# Antibody swaps against a ubiquitin-like protein

The target is a ubiquitin-like domain-containing protein from Lactobacillaceae, possibly a single domain of it. The site spans strands and a helix, mixing charged and hydrophobic side chains.

Target sequence: MIVEERWIRLELIYQKQSLDLKIRRQMTVAQLDQRLKPLLRQQFGIQTAFQLRLWQRSQKFEGSIGDLAIGDGERLIVELVAN

Starting antibody Fv: VH: QVQLPESGPRLVKPSETLSLTCSVSGESINLDDYIWTWIRQHPGKGLEWIGNIDYDGNTKYSPSLKTRLTISIDTSKNQFYLRLNSATAADTAVYYCARFGIEYILPGEYVFTDTVWGQGTTVTVSS VL: DIVMTQSPLSLPVTPGEPASISCRSSQSLLARNGYNYLDWYLQKPGQSPQLLIYLASERASGVPDRFSGSGSGTYFTLKISRVEAEDVGVYYCMQNLQGLPTFGQGTKVEIK

Computed backbone of the complex, before any changes:
């Protein structure tokens, strides 16, 4: 019953744009945020702080991705952080 | 724990085929986590990428070697292979096989994030 | 082919001092996805190569933090903040833009 998939497929969404991701489940959200900075800058034009939120779920997107109860096809919303 | 010994003839005559085997132990070769790679090093020179293969058998070859080069994989034997036809003295080198671990950026776009290498085997091409 | 040119080709060092190696590519290694496809490898005497840095600046697992990579586009630098005797060997940069890797000619680092 335990899924031994080492990868998880996520959809990253910003406004009308989206990107498909394939990442390792042992990655933390903090590591993912750092990894995504160059990608979001180039693909979405985001040059400011951002955060990721699970689409239509109250569960916070934080900690180790492997500890979250999410599966393939989960959607992440990119939100700009006001400063 | 993962080891990648290279094996095959150490002396090859000109015009014959250079053939090497990489035997993977400690892990299955049938995983989409990795790219299986051949790299060589000529005497007194630097590293040269030869080509690679994934678990599904998709290959990429160095353009300078492509017309003579075949890389293949046998997941049931946990091995992958190098065949370089029409060998010349210029093919004399130390040959390495290596496992390149990948991470994806976008679908179909990956980068190498870790490597495990064999110890290398010297192949001499001479008459 | 993308040509990778390293400088210097020979780098004598004193333990405890910093060292710096540069790598120049014939084409920009900055992909449209925002990443620079530039790796650094070390081949210690009598050993197989090992990965040090990937994506220009990311340390591979187990690599000491005295190693750092920087740069973008066509010019990249590997720095060793304080050289140790175990750091001797030949350092190679490698590009992997479009999945057809090429290496620089190598920089030999040795104790003087």
């Amino acid at each position: 019953m335990i899924v031994e998939e080492r990868w998880i497929r996520l959809e990253l969404i910003y406004q009308k744009q989206s990107l498909d991701l394939k990442i390792r489940r042992q990655m933390t959200v903090a590591q993912l945020d750092q990894r995504l900075k160059p990608l979001l800058r180039q693909q979405f034009g985001i040059q400011t702080a951002f955060q990721l939120r699970l689409w239509q779920r109250s569960q916070k997107f934080e900690g180790s991705i492997g500890d979250l109860a999410i599966g393939d096809g989960e959607r992440l919303i990119v939100e700009l952080v006001a400063n | 724990q993962v080891q990648l010994p290279e094996s095959g003839p150490r002396l090859v005559k000109p015009s014959e085929t250079l053939s090497l085997t990489c035997s993977v132990s400690g892990e299955s070769i049938n995983l989409d986590d990795y790219i299986w790679t051949w790299i060589r090093q000529h005497p007194g020179k630097g590293l040269e990428w030869i080509g690679n293969i994934d678990y599904d058998g998709n290959t990429k070859y160095s353009p300078s070697l492509k017309t003579r080069l075949t890389i293949s994989i046998d997941t049931s034997k946990n091995q992958f292979y190098l065949r370089l036809n029409s060998a010349t003295a210029a093919d004399t080198a130390v040959y390495y096989c290596a496992r390149f671990g990948i991470e994806y950026i976008l679908p179909g776009e990956y980068v190498f994030t870790d490597t495990v290498w064999g110890q290398g085997t010297t192949v001499t091409v001479s008459s | 082919d993308i040509v990778m040119t390293q400088s210097p080709l020979s780098l004598p060092v004193t333990p405890g001092e910093p060292a710096s190696i540069s790598c120049r590519s014939s084409q920009s290694l900055l992909a449209r996805n925002g990443y620079n496809y530039l790796d650094w490898y070390l081949q210690k005497p009598g050993q197989s190569p090992q990965l040090l840095i990937y994506l220009a600046s990311e340390r591979a697992s187990g690599v000491p933090d005295r190693f750092s990579g920087s740069g973008s586009g066509t010019y990249f630098t590997l720095k060793i903040s304080r050289v140790e005797a175990e750091d001797v060997g030949v350092y190679y940069c490698m590009q992997n833009l479009q999945g057809l890797p090429t290496f620089g000619q190598g920089t030999k680092v040795e104790i003087k």

All structures and binding effects here are inferred by computation, not observed experimentally. Antibody residues are marked HC (heavy chain) or LC (light chain) and numbered sequentially along each chain; unmarked numbered residues belong to the target. Each design is built on and compared with the reference, the best design so far.

## Design 1: HC Ile102 to Gln, HC Tyr104 to Asp

In CDR-H3, the HC Ile102 backbone hydrogen-bonds to Arg24, and HC Tyr104 rests against Trp7 and Lys22. What is the expected binding outcome?

Result: Likely impaired relative to the reference. Neither new residue can be placed reliably. Losing aromatic packing may matter, but the swaps are not tested separately.

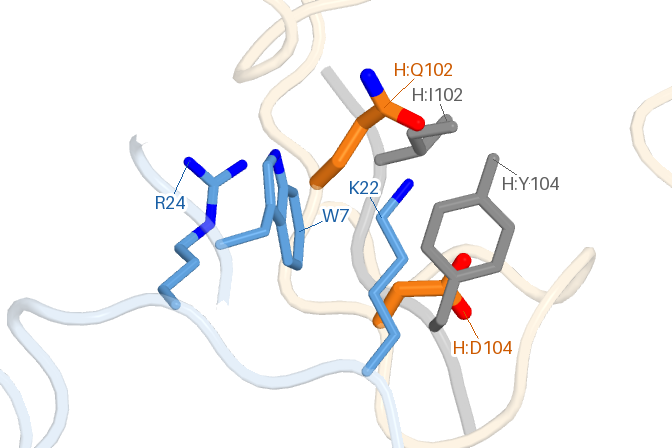
HC Ile102 to Gln and HC Tyr104 to Asp, with old side chains gray, new ones orange, and target Trp7, Lys22 and Arg24 blue. In every panel, a dashed line is a polar contact in that particular model; the text goes by what most predictions agree on, which may be fewer bonds.

## Design 2: LC Ala31 to Gly

LC Ala31, in CDR-L1, has no lasting target contact. Is this variant predicted to bind more strongly than the reference?

Result: Yes, far more strongly, and it becomes the reference. The glycine only grazes Gln42, but backbone hydrogen bonds now join LC Asn33 to Leu39 and HC Ile105 to Lys22. HC Pro107 also meets Lys22, while LC Tyr35 leaves Leu39. Glycine's flexibility may let the loop settle more favorably.

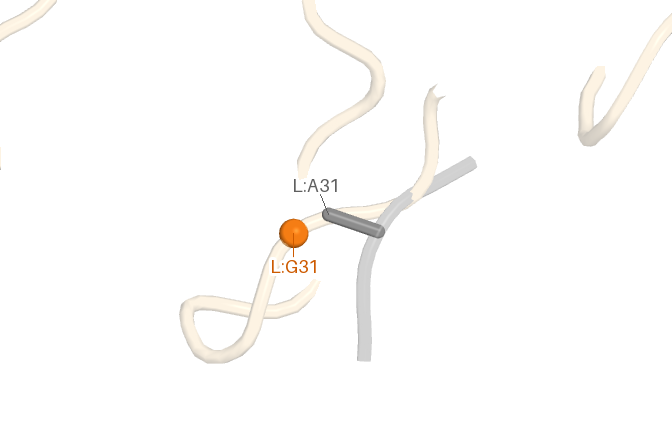
LC Ala31 to Gly, with no target residue near enough to draw.

## Design 3: HC Tyr104 to Phe

HC Tyr104 lies against Trp7 and Lys22. Is predicted binding better, worse or the same?

Result: Much worse. Phenylalanine touches the same residues, so the contacts do not explain the cost of removing the hydroxyl.

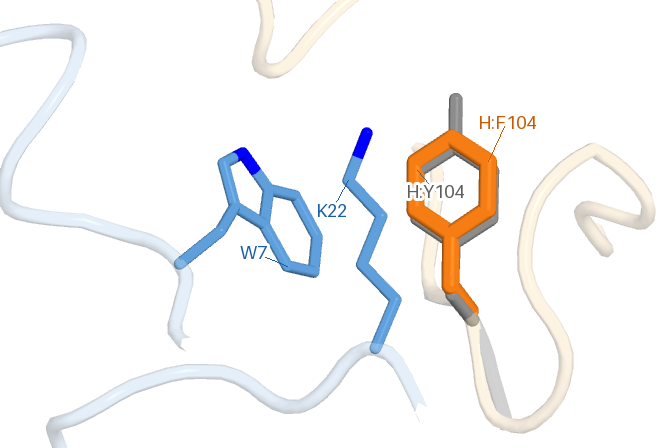
HC Tyr104 to Phe, beside Trp7 and Lys22.

## Design 4: HC Pro107 to Leu, HC Phe112 to Ile

In CDR-H3, HC Pro107 contacts Asp20, Leu21 and Lys22, while HC Phe112 has no stable target partner. How is binding expected to change?

Result: Likely improved, and both swaps carry forward. HC Leu107 contacts Arg9, Asp20 and Lys22 and bonds backbone to backbone with Asp20. HC Leu106 gains Leu19, and HC Ile112 remains unengaged. The backbone NH that proline lacks plausibly helps, though neither swap is isolated.

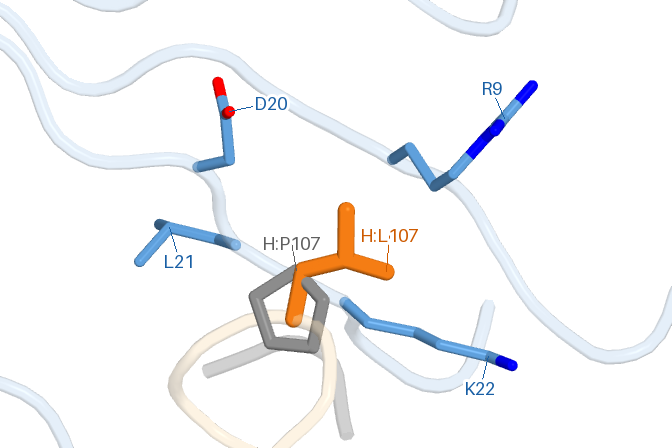
HC Pro107 to Leu, with Arg9, Asp20, Leu21 and Lys22.

## Design 5: HC Tyr104 to Phe, HC Ile105 to Glu, HC Leu107 to Ile

HC Tyr104 touches Trp7 and Lys22. HC Ile105 touches Arg35 and pairs with the Lys22 backbone. HC Leu107 meets Arg9, Asp20 and Lys22. Is this variant modelled as a stronger binder?

Result: Yes, stronger, making it the reference. HC Phe104 moves to Ile23 and Arg35, HC Ile107 moves to Leu19 and Leu39, and the backbone bonds to Asp20 and Lys22 persist. Trp7 gains contacts with HC Asp33 and HC Ile102, while HC Glu103 loses its Arg24 salt bridge and HC Leu106 leaves Leu19. Together, the swaps may seat the loop better on hydrophobic surface.

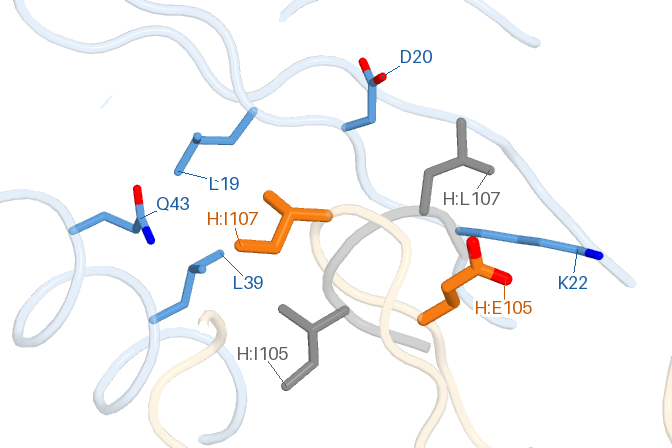
HC Leu107 to Ile and HC Ile105 to Glu, with the old binder overlaid on the new pose near Leu19, Asp20, Lys22 and Leu39.

## Design 6: HC Phe104 to Glu

HC Phe104 sits against Ile23 and Arg35. Is computed binding better, worse or the same with glutamate?

Result: Much worse. Glutamate keeps those partners and forms a salt bridge with Arg35, but LC Tyr54 loses its hydrogen bond to that arginine. The charge pair probably cannot repay the loss of the ring and the cost of shedding water.

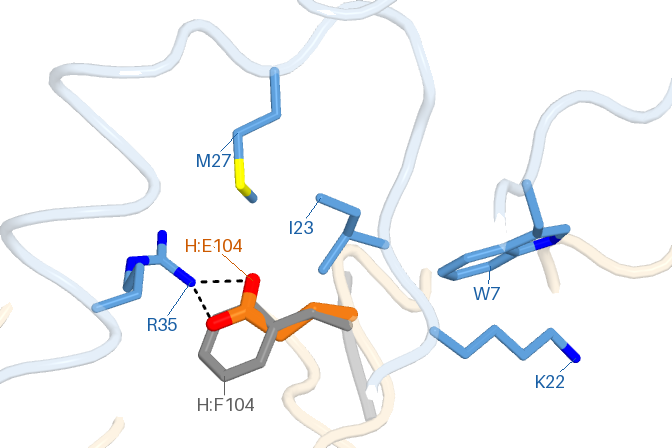
HC Phe104 to Glu, among Trp7, Lys22, Ile23, Met27 and Arg35.

## Design 7: HC Phe104 to Tyr, LC Tyr54 to Asp

HC Phe104 contacts Ile23 and Arg35, and framework residue LC Tyr54 hydrogen-bonds to Arg35. What binding outcome is expected?

Result: Likely greatly impaired. HC Tyr104 touches Met27 and Arg35 and hydrogen-bonds to the latter, while LC Asp54 holds no contact. Aspartate may be too short to reach Arg35, although either swap could be responsible.

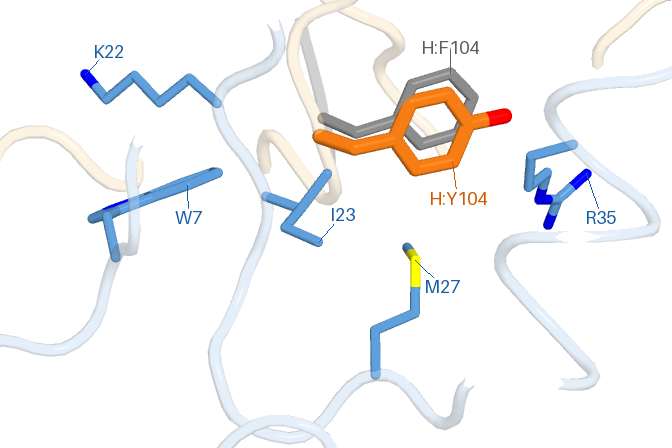
HC Phe104 to Tyr, near Ile23, Met27 and Arg35.

## Design 8: HC Asp33 to Glu, HC Leu106 to Tyr

HC Asp33, in CDR-H1, forms salt bridges with Arg6 and Arg24 and both touches and hydrogen-bonds to Trp7. HC Leu106 rests on Leu39. Is stronger binding predicted?

Result: No, far weaker. HC Glu33 touches the same residues but bridges only to Arg24. HC Tyr106 adds Leu19 and a hydrogen bond to Gln43. CDR-H1 gains contacts near the target's N-terminus, but HC Asp32 loses Trp7 and Lys22, and HC Phe104 loses Arg35. The larger side chains may displace their neighbors.

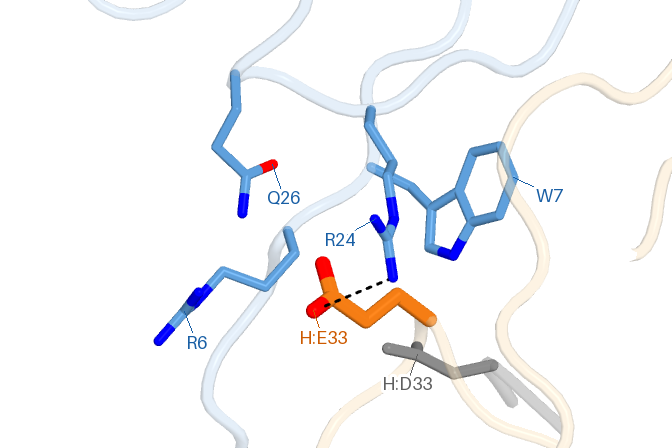
HC Asp33 to Glu, with Arg6, Trp7, Arg24 and Gln26.

## Design 9: HC Ile107 to Arg, HC Thr113 to Phe, LC Leu55 to Trp

HC Ile107 contacts Leu19, Leu39 and the Asp20 backbone. HC Thr113 (CDR-H3) and LC Leu55 (CDR-L2) only brush Arg35. Is modelled binding better, worse or the same?

Result: Much worse. HC Phe113 reaches Arg24 and LC Trp55 leans on Arg35, but HC Arg107 merely grazes Leu19 and lacks the backbone bond. A charge probably suits this leucine patch poorly, though the other swaps may contribute.

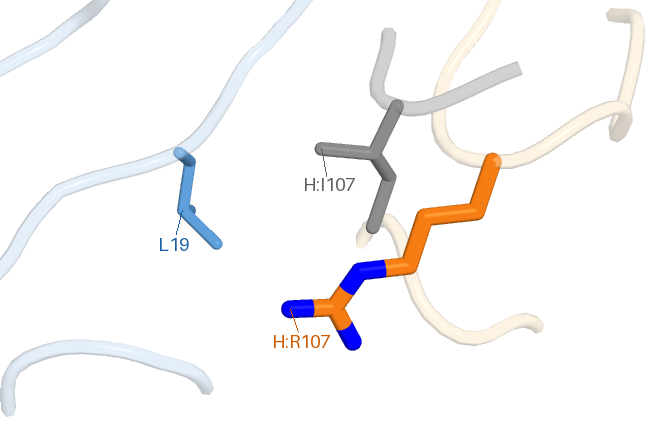
HC Ile107 to Arg near Leu19, with the old binder overlaid on the new pose.

## Design 10: HC Asp33 to Asn, HC Ile107 to Val

HC Asp33 engages Arg6, Trp7 and Arg24, while HC Ile107 engages Leu19, Asp20 and Leu39. What is the expected effect on binding?

Result: Likely impaired. HC Asn33 touches Arg6 and Trp7 without salt bridges, and HC Val107 keeps isoleucine's partners. The bonds from HC Asp32 to Lys22 and HC Ile102 to Arg24 disappear. Valine may fill the patch less fully, or asparagine may unsettle its neighbors.

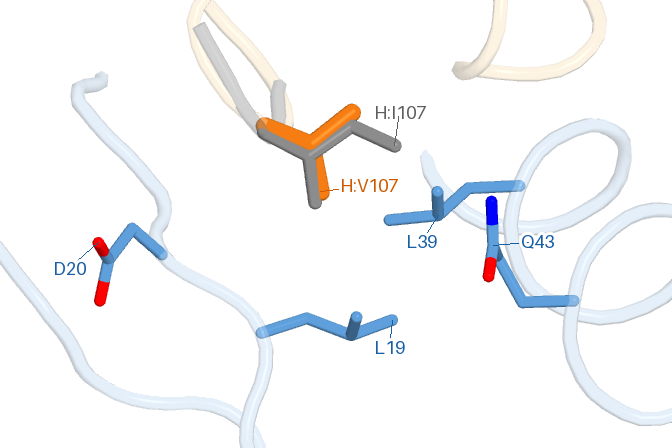
HC Ile107 to Val, with Leu19, Asp20, Leu39 and Gln43.

## Design 11: HC Glu103 to Asp, HC Ile107 to Leu, LC Tyr35 to Asn

HC Glu103 skims Trp7, Arg24 and Met27, and HC Ile107 holds Leu19, Asp20 and Leu39. LC Tyr35, in CDR-L1, lies on Arg35 and Pro38 and hydrogen-bonds to the Arg35 backbone. Is this variant predicted to be stronger?

Result: No, far weaker. HC Asp103 gains contacts, including an Arg35 salt bridge, but HC Leu107 keeps only Leu39 and LC Asn35 only the hydrogen bond. Lost packing plausibly outweighs the polar gains.

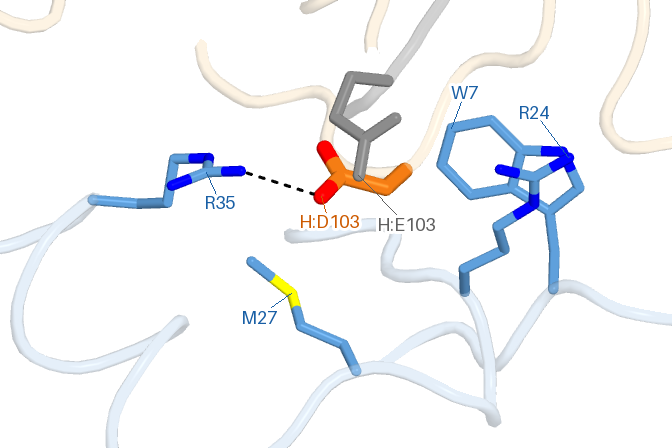
HC Glu103 to Asp, with Trp7, Arg24, Met27 and Arg35.

## Design 12: HC Glu105 to Trp, LC Tyr35 to Ser

HC Glu105 pairs with the Lys22 backbone, and LC Tyr35 covers Arg35 and Pro38. Is predicted binding better, worse or unchanged?

Result: Much worse. HC Trp105 keeps the backbone bond and adds Arg35, whereas LC Ser35 has no lasting contact. Removing the ring from the helix is a likely cause, though it is not isolated here.

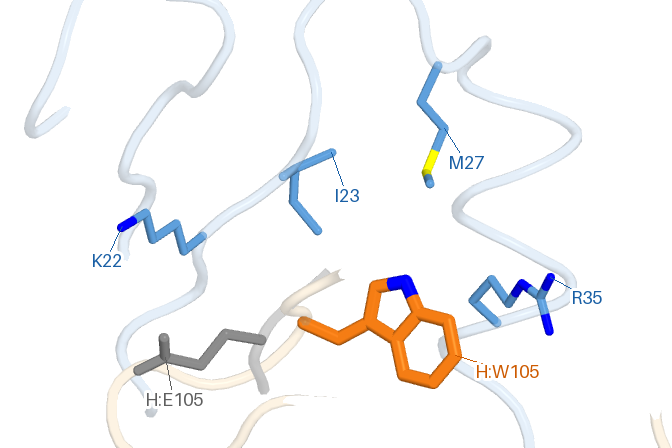
HC Glu105 to Trp, with Lys22, Ile23, Met27 and Arg35.

## Design 13: HC Phe104 to Leu, LC Gly34 to Asn

HC Phe104 presses on Ile23 and Arg35, while LC Gly34, in CDR-L1, skims Pro38 and Gln42. How is binding expected to compare with the reference?

Result: Likely greatly impaired. HC Leu104 shifts to Leu21, and LC Asn34 brushes Gln43. Despite gains nearby, HC Ile107 loses Leu39 and LC Arg32 loses its backbone bond to Gln43. Either swap might disturb how the loops sit.

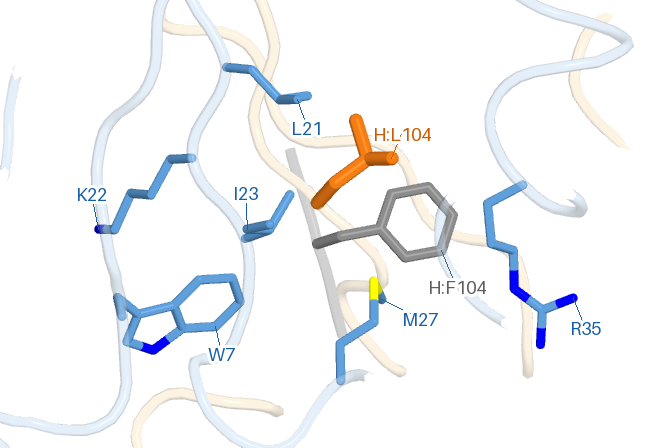
HC Phe104 to Leu, near Leu21, Ile23 and Arg35.

## Design 14: LC Tyr35 to Val

LC Tyr35 spans Arg35 and Pro38 and bonds to the Arg35 backbone. Does valine give stronger computed binding?

Result: No, far weaker. Only the Pro38 contact survives. This lone swap suggests that hydrophobicity is not enough, and that tyrosine's reach, ring and hydroxyl suit the helix.

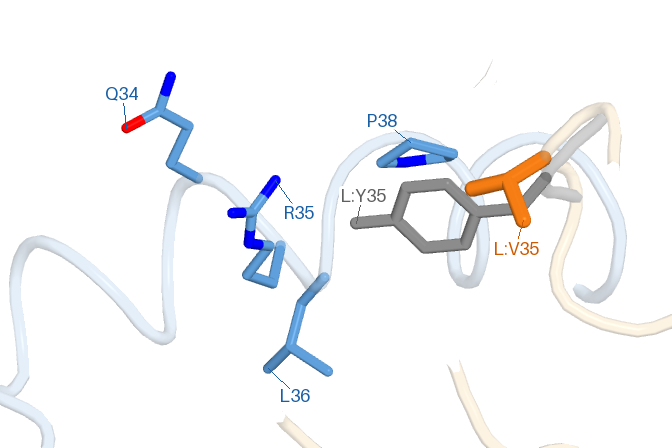
LC Tyr35 to Val, with Gln34, Arg35, Leu36 and Pro38.

## Design 15: HC Phe104 to Tyr, HC Glu105 to Ile

HC Phe104 contacts Ile23 and Arg35, and HC Glu105 bonds to the Lys22 backbone. With their starting residues restored, is predicted binding better, worse or the same?

Result: Worse. HC Tyr104 returns to Trp7 and Lys22, and HC Ile105 keeps the backbone bond. HC Glu103 regains Arg24, but HC Asp33 and HC Ile102 lose Trp7. This suggests that the gain in design 5 does not come from HC Ile107 alone.

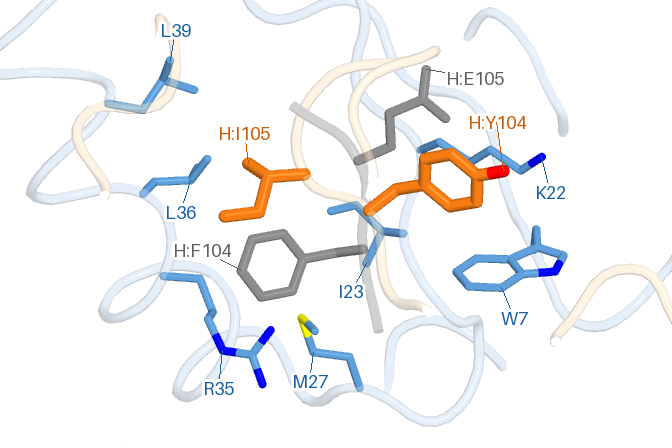
HC Phe104 to Tyr and HC Glu105 to Ile, near Trp7, Lys22, Ile23 and Arg35.

## Design 16: HC Asp33 to Leu

HC Asp33 pairs its charge with Arg6 and Arg24 and hydrogen-bonds to Trp7. What is the expected binding outcome?

Result: Likely comparable to the reference, which stays in place. Leucine lies against the same residues, while Lys22 loses its salt bridge to HC Asp32 and gains contact with HC Glu105. Nonpolar packing apparently can replace the charge pairs here.

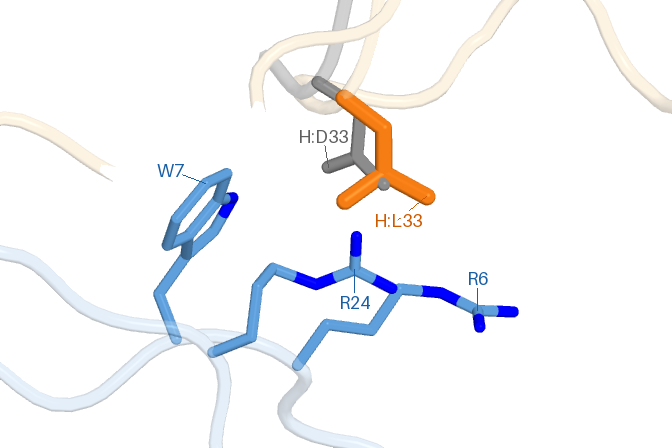
HC Asp33 to Leu, with Arg6, Trp7 and Arg24.

## Design 17: HC Ile102 to Trp

HC Ile102 touches Trp7, and its backbone bonds to Arg24. Is the tryptophan variant predicted to be a stronger binder?

Result: No, weaker. Those contacts persist, and HC Glu103 adds a backbone bond to Arg24, so the contacts leave the decline unexplained.

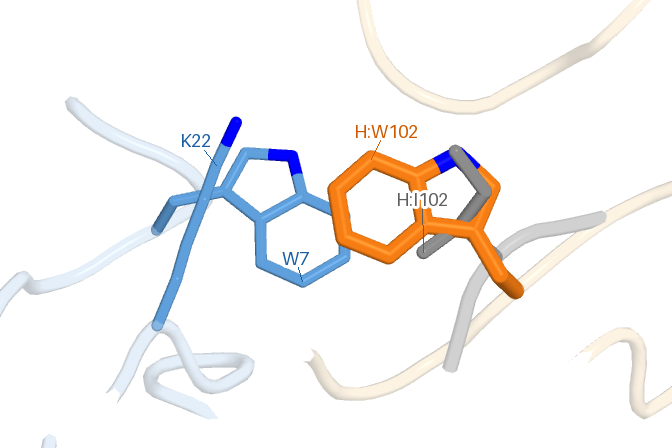
HC Ile102 to Trp, beside Trp7 and Lys22.

## Design 18: HC Ile107 to Leu, LC Tyr35 to Gln

HC Ile107 meets Leu19, Leu39 and the Asp20 backbone, and LC Tyr35 holds Arg35 and Pro38. Is modelled binding better, worse or the same?

Result: Much worse. HC Leu107 touches Leu19, Leu39 and Gln43 but loses the Asp20 bond. LC Gln35 keeps the hydrogen bond to Arg35 without the packing. Either loss could account for the drop.

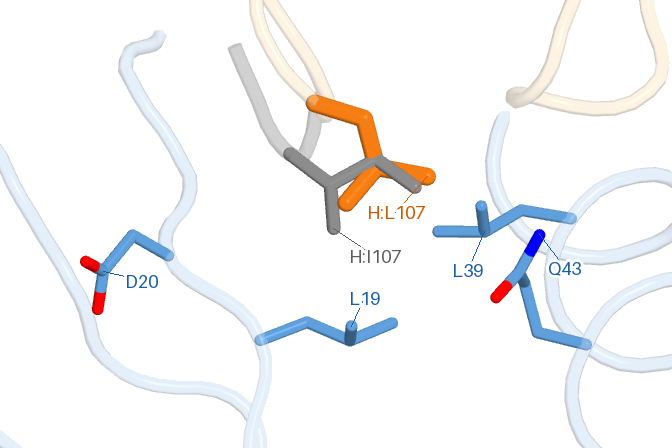
HC Ile107 to Leu, with Leu19, Asp20, Leu39 and Gln43.

## What this target wants

Design 5 is the best overall, with far better predicted binding than the start. It carries LC Ala31 to Gly, HC Tyr104 to Phe, HC Ile105 to Glu, HC Pro107 to Ile and HC Phe112 to Ile, and its interface is modelled with confidence.

Final sequence: VH: QVQLPESGPRLVKPSETLSLTCSVSGESINLDDYIWTWIRQHPGKGLEWIGNIDYDGNTKYSPSLKTRLTISIDTSKNQFYLRLNSATAADTAVYYCARFGIEFELIGEYVITDTVWGQGTTVTVSS VL: DIVMTQSPLSLPVTPGEPASISCRSSQSLLGRNGYNYLDWYLQKPGQSPQLLIYLASERASGVPDRFSGSGSGTYFTLKISRVEAEDVGVYYCMQNLQGLPTFGQGTKVEIK

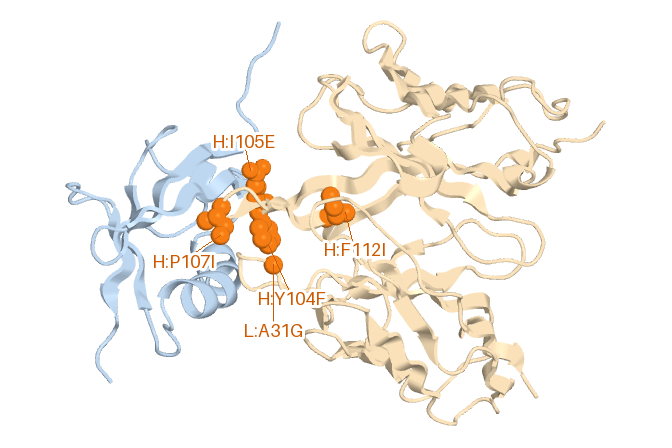
The final complex, with the target pale blue, the binder pale orange and side chains changed from the start as orange spheres.

The predictions favor a CDR-H3 whose backbone pairs with Lys22 and Asp20 through HC positions 105 and 107. Hydrophobic side chains flank this pairing: HC Ile102 on Trp7, HC Phe104 on Ile23 and Arg35, HC Leu106 on Leu39, and HC Ile107 on Leu19 and Leu39. The phenylalanine depends on context, since it fares badly in the original loop.

On the helix, they favor tyrosine at LC position 35 and, less certainly, at LC position 54. Glycine at LC position 31 appears to help the CDR-L1 backbone engage. Against Arg6, Trp7 and Arg24, HC position 33 accepts aspartate or leucine.

They disfavor acidic residues at HC position 104, tryptophan at HC position 102, smaller replacements for LC Tyr35 and probably arginine at HC position 107. A new salt bridge appears to be a poor trade for established packing and backbone pairing.